Interviewer: The target is a CopG family transcriptional regulator: MASAQQFNSPGCSCCEQYASYLRENITGDLSETVPDDIQAVKQEYGIPEDLQSCHTLVLTDYVVEGHVPVEVIARLLDENPPIDGVALPGMPSGTPGMGGEKDGSLSIYAIDGDKAGAEYTEV

The starting nanobody is: QVQLVESGGGLVQPGGSLRLSCAASGFHFDNWPMNWVRQPPGKGLEWVSDINPNGNRETYADSVEGRFTIIRDNDKKMVYLQMTSLKTEDTAVYYCARGFHGPSGDYYYYYFDYEGQGTQVTVSS

Computed backbone of the complex, before any changes:
């Protein structure tokens, strides 16, 4: 299993809860880092400003921004589409690593340098 | 680009009321907790209140609880701070901020990656 790296915002407990969720639901190693400048990390991996969340997960072939459920990550890896990654913007209630209940469906967007903002799926 | 624009500040007498507004643009506002923070003259930033993304859970600093109400309108992409029973110690520049503040597990923390330019509230006789 390839290693995964999660970059967290400073003092972000929902980021840590998301990492726990990943460790319970995937096989392989997950490293967590609080970088000196998380905005610079997001720019490096091409995360559009309007799609950003409190943490950025970097996999071998994809970036995963935000509180994305593992079934979406599994689909992404299985289908292997020609995109850079996926994003669930912000910190919506009732998503992995967040408390509360989800209020309706949430759009997960493709990160695709030339086609930013297209919906990848709903959850 | 992410923008937060505060308005509604002014001069008010002690015991008075004021409503601050914050207009948000350039991000998925409905997916973010929103906050009010303030900076009294010659002092550092002080967290005032937050509201979760769907607007059904609010928390307040002890110094304002019972007097201030945070409200959001996700259709209009607005956050409000309704202030009543104002005191001279409420004098500050008030900022709207995107991010989170408060307990998570056993810890108390905050992170705000964007905030506006602020609106001045002055409470004096």

Designer: Every structure and effect described here is predicted by computation, not measured.

Interviewer: Numbering sequentially along each chain, what does the binder mutation p.Asn31Phe do?

Designer: It is predicted to destabilize the complex severely. Binder Asn31 hydrogen-bonds to the backbone of target Pro89, rests against Pro89 and Pro92, and pairs backbone to backbone with Met91. With phenylalanine, the binder cannot be placed reliably. Losing the amide's bond to this loop is a plausible cause.

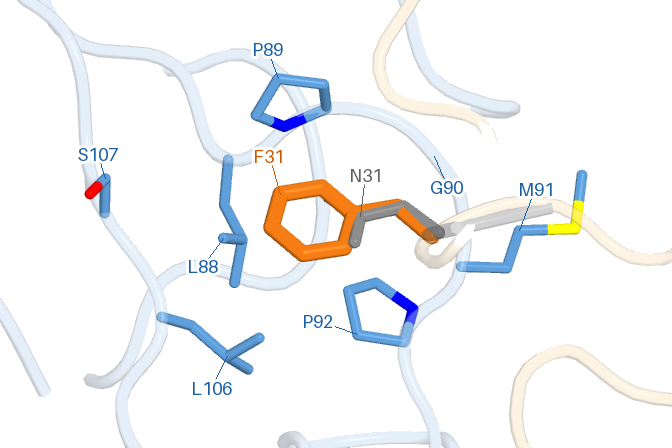
Binder p.Asn31Phe beside target Pro89, Met91 and Pro92, with the old side chain gray, the new one orange and target residues blue. In every panel, a dashed line is a polar contact in that particular model; the text goes by what most predictions agree on, which may be fewer bonds.

Interviewer: What about p.Ser104Gln?

Designer: It is predicted to strengthen binding and becomes the baseline. Binder Ser104 has no consistent partner, whereas glutamine hydrogen-bonds to the backbone of target Gly11. Its extra length probably brings a polar group within reach of that loop.

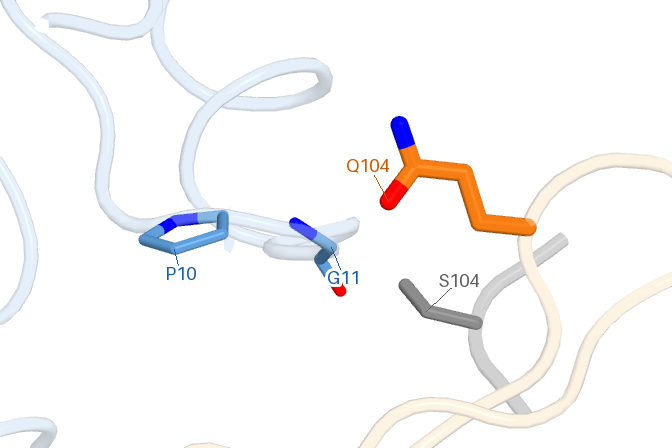
Binder p.Ser104Gln near target Pro10 and Gly11, with the old binder overlaid on the new pose.

Interviewer: And next door, p.Pro103Asp?

Designer: Predicted binding is essentially unchanged, so proline stays. Neither side chain engages the target steadily. Binder Asn54 gains a hydrogen bond to the backbone of target Glu101, without evident benefit.

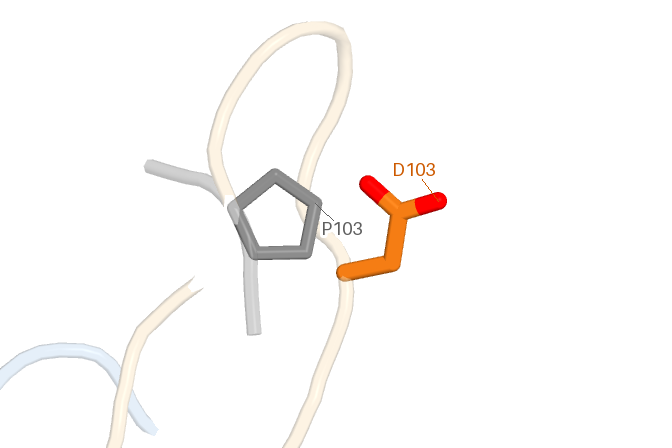
Binder p.Pro103Asp, with the old binder overlaid on the new pose and no target residue close enough to draw.

Interviewer: How does p.Asn54Met fare?

Designer: It underperforms in silico and is dropped. Binder Asn54 only grazes target Asp103, and methionine only grazes Ser93 and Glu101. Such faint contacts explain little, though a hydrophobic side chain may suit these polar surroundings poorly.

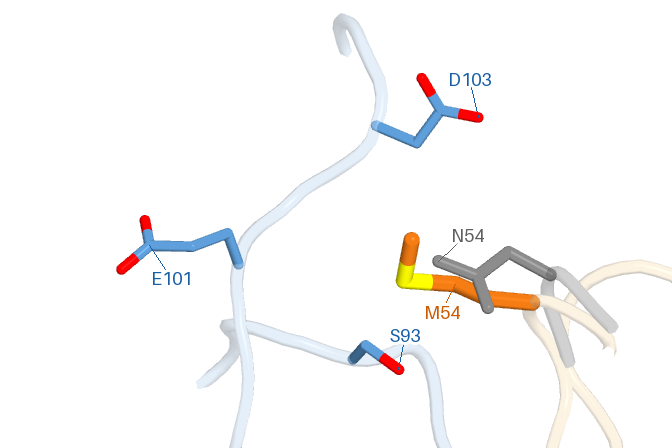
Binder p.Asn54Met with target Ser93, Glu101 and Asp103.

Interviewer: What happens with p.Trp32Phe and p.Arg57Lys together?

Designer: The calculation strongly disfavors the pair. Binder Trp32 lies against target Ser53, Gly90 and Met91, while binder Arg57 just brushes target Gly100. The variant has no trustworthy bound arrangement. Shrinking the well-packed ring seems the likelier cause, but neither mutation is isolated.

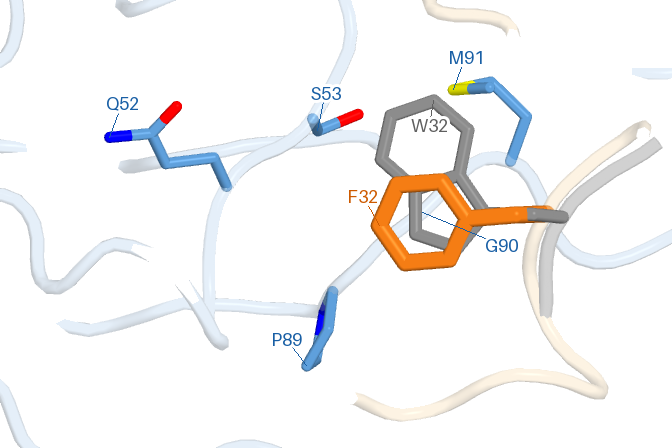
Binder p.Trp32Phe with target Ser53, Gly90 and Met91.

Interviewer: What does p.Asn31Asp do?

Designer: It gives a far poorer predicted binder, with no dependable placement. Aspartate is about the size of asparagine, but it is charged and its side chain cannot donate a hydrogen bond. That suggests the backbone carbonyl of target Pro89 needs a donor opposite it.

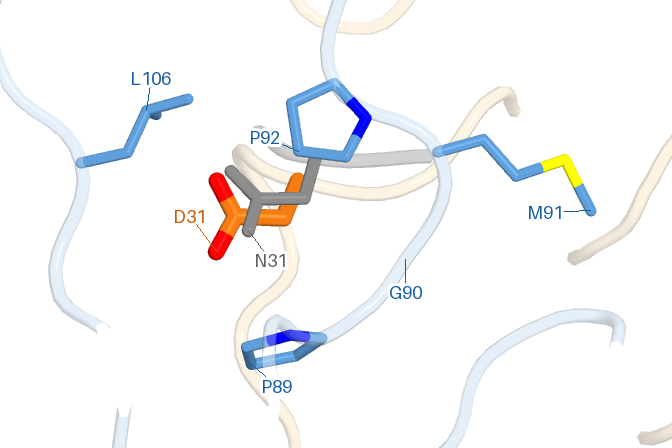
Binder p.Asn31Asp with target Pro89, Met91 and Pro92.

Interviewer: And p.Trp32Tyr?

Designer: This is predicted to weaken binding, so tryptophan stays. Tyrosine hydrogen-bonds to the backbones of target Gln52 and Gly90 and sits against Pro89 and Gly90, but gives up tryptophan's packing with Ser53 and Met91. Binder Phe27 gains contact with target Asp50, while binder Tyr111 leaves target Ser9 and Pro10, and binder Tyr114 loses its bond to target Glu49. The new bonds apparently cannot replace the broader ring's fit.

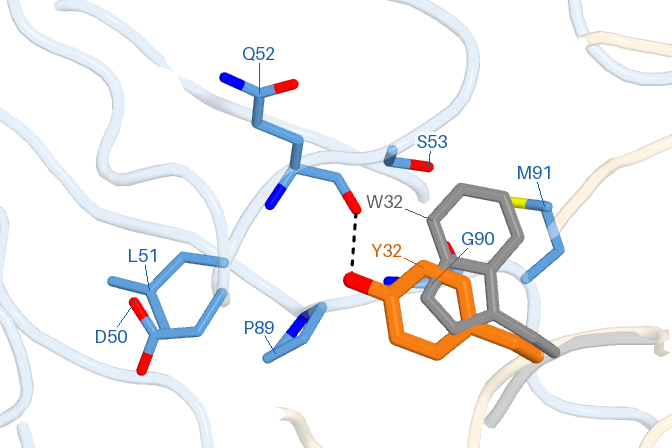
Binder p.Trp32Tyr with target Gln52, Ser53, Pro89, Gly90 and Met91.

Interviewer: How about p.Tyr111Arg?

Designer: The calculation disfavors it. Binder Tyr111 leans on target Ser9 and Pro10, whereas arginine offers a hydrogen bond to Ser9 instead. Binder Phe100 also loses contact with target Ser9 and Cys12. The polar bond seems a poor trade for that packing.

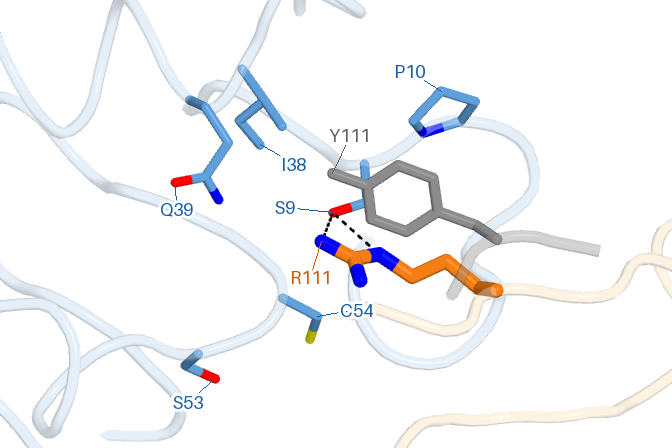
Binder p.Tyr111Arg with target Ser9, Pro10 and nearby residues.

Interviewer: What comes of combining p.Phe27His and p.Asn31Tyr?

Designer: The variant is a poorer predicted binder and is set aside. Either residue at binder position 27 skims target Asp50. Tyr31 retains the target Met91 backbone pairing and both proline contacts, adding Leu106 and a bond to the Ser107 backbone, but loses the Pro89 hydrogen bond.

Elsewhere, binder Asn54 bonds to the target Glu101 backbone and binder Gln104 meets target Pro10, while binder Val2 and Tyr111 lose packing. Tyrosine's hydroxyl may explain why this variant finds a pose when phenylalanine does not, although the second mutation clouds the comparison.

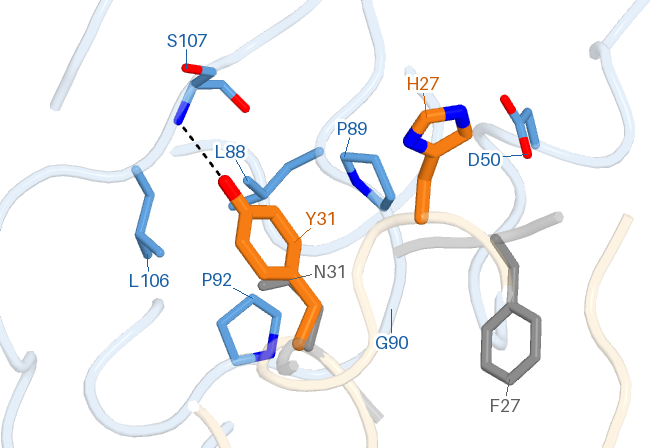
Binder p.Asn31Tyr and p.Phe27His with target Asp50, Pro89, Pro92, Leu106 and Ser107.

Interviewer: What about p.Asn31Val?

Designer: It is predicted to weaken binding greatly, and no credible pose emerges. Valine is compact but has no side-chain donor for target Pro89, so avoiding bulk appears insufficient.

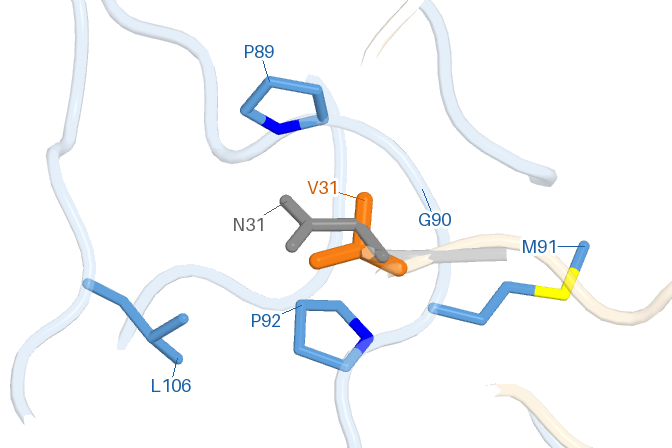
Binder p.Asn31Val with target Pro89, Met91 and Pro92.

Interviewer: And p.His28Thr with p.Asn31Ile?

Designer: Together they underperform badly in silico. Binder His28 normally nestles against target Pro89 and Tyr109, so both mutations alter partners of Pro89. The resulting placement is too uncertain to interpret, and this pair alone cannot apportion the loss.

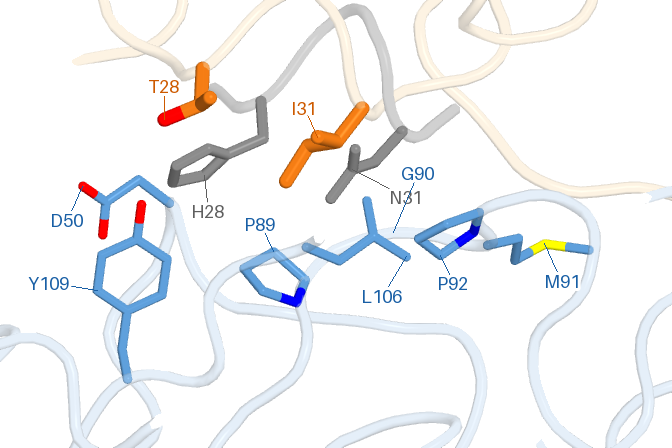
Binder p.Asn31Ile and p.His28Thr with target Pro89, Met91, Pro92 and Tyr109.

Interviewer: What does p.Asn31Ile do alone?

Designer: It is predicted to destabilize the complex sharply, again leaving no reliable pose. Isoleucine therefore suffices for a large loss, plausibly because it also cannot bond to target Pro89 through its side chain. The threonine's own effect remains unknown, and Asn31 stays.

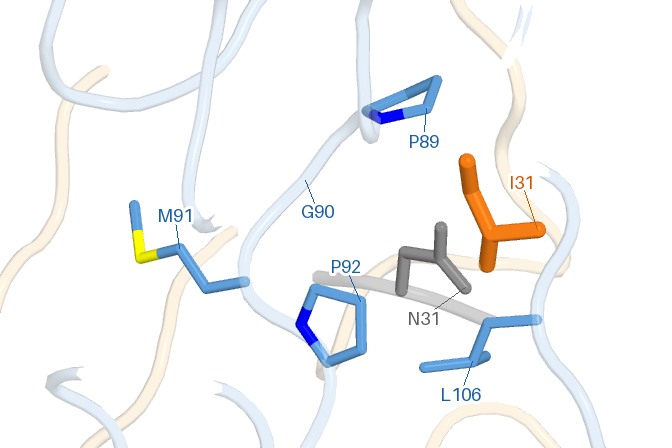
Binder p.Asn31Ile with target Pro89, Met91 and Pro92.

Interviewer: How does p.Tyr109Asp in the binder fare?

Designer: It yields a better predicted binder and joins Gln104 in the baseline. Binder Tyr109 touches target Gly11 and Ser13 in the starting design, but has no steady contact once Gln104 is present. Aspartate settles against Gly11, while binder Tyr114 loses packing with target Glu49. A small polar residue may fit beside Gly11 more easily.

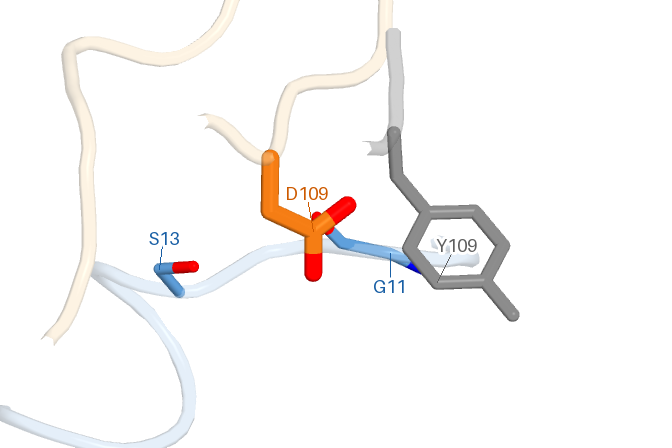
Binder p.Tyr109Asp near target Gly11 and Ser13, with the old binder overlaid on the new pose.

Interviewer: What about p.Asn52Asp?

Designer: The calculation is about neutral, so the baseline stands. Both residues make only glancing contact with target Ser93, and the added charge seems to matter little.

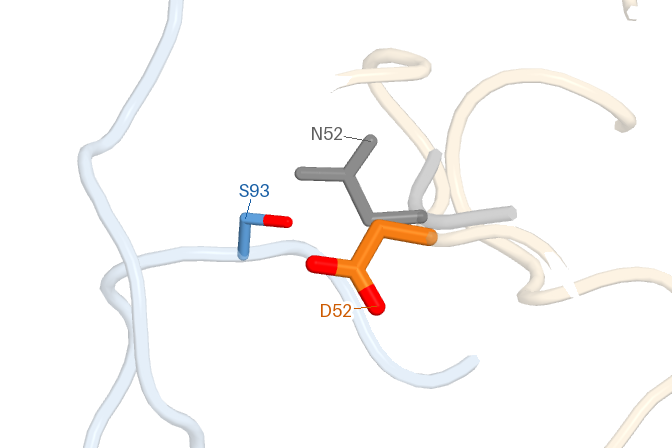
Binder p.Asn52Asp with target Ser93.

Interviewer: And p.Arg57Asn with p.Asp109Asn?

Designer: They perform about as well as the baseline in silico and are not kept. Binder position 57 has no stable contact either way, and Asn109 touches target Gly11 more lightly than aspartate does. Negative charge at 109 looks dispensable, unless the two mutations offset each other.

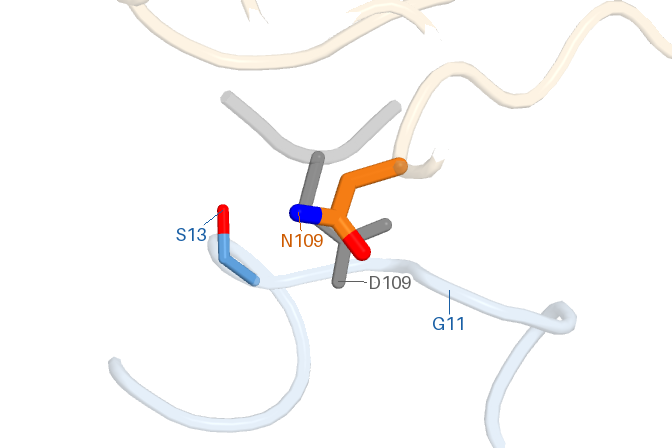
Binder p.Asp109Asn with target Gly11 and Ser13.

Interviewer: What happens when p.Asn52Asp accompanies p.Phe100Gly?

Designer: The pair is predicted to stabilize the complex, and both enter the baseline. Binder position 52 still just brushes target Ser93. Binder Phe100 presses against target Cys12, Cys14 and Met91, whereas glycine scarcely reaches Met91.

Since p.Asn52Asp alone is neutral, glycine probably drives the gain, though it may depend on the aspartate. The contacts do not explain the improvement. Relieved crowding or extra backbone freedom is a possibility.

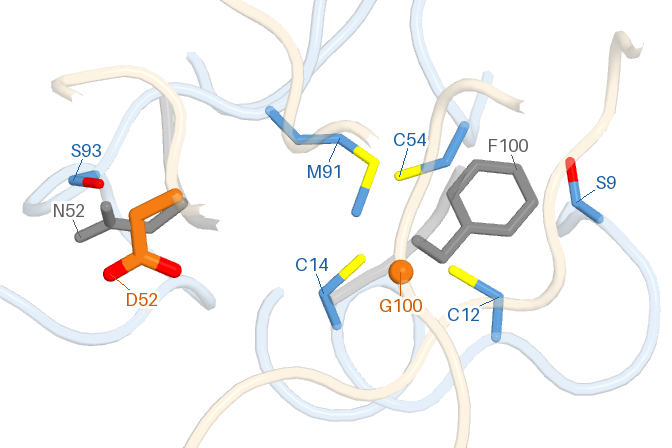
Binder p.Phe100Gly and p.Asn52Asp with target Cys12, Cys14, Met91 and Ser93.

Interviewer: Which variant ranks highest overall?

Designer: The one carrying p.Asn52Asp, p.Phe100Gly, p.Ser104Gln and p.Tyr109Asp. It is a far better predicted binder than the start, with a confidently modelled interface. Its sequence is: QVQLVESGGGLVQPGGSLRLSCAASGFHFDNWPMNWVRQPPGKGLEWVSDIDPNGNRETYADSVEGRFTIIRDNDKKMVYLQMTSLKTEDTAVYYCARGGHGPQGDYYDYYFDYEGQGTQVTVSS

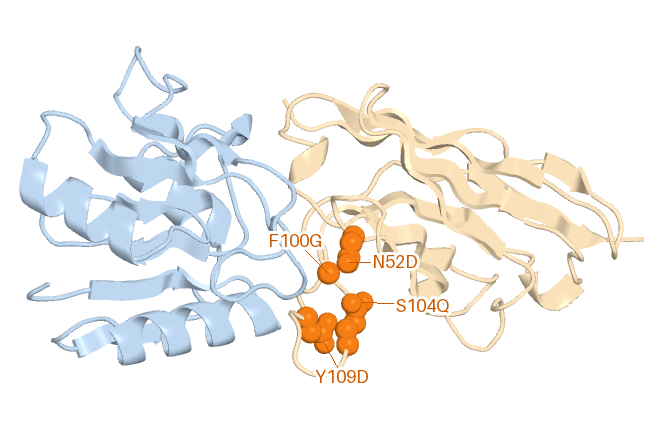
The whole final complex, with the target pale blue, the binder pale orange and side chains that differ from the start as orange spheres.

Interviewer: What does this target want from a binder?

Designer: The predictions favor a close fit to the target loop from Pro89 to Pro92. At binder position 31, they prefer asparagine, whose small amide can donate a hydrogen bond to the target backbone. At 32, they prefer tryptophan's broad ring across target Ser53, Gly90 and Met91. Binder His28, Pro33 and Pro53 add packing along that loop, while the binder's Val2 backbone and Tyr114 hydrogen-bond to target Glu49.

Around this core, they favor binder glutamine at 104, a small polar residue at 109, and glycine at 100 alongside Asp52, although none is a main contact in the final complex. They argue against hydrophobic, aromatic or acidic replacements at 31, smaller rings at 32, methionine at 54 and arginine at 111.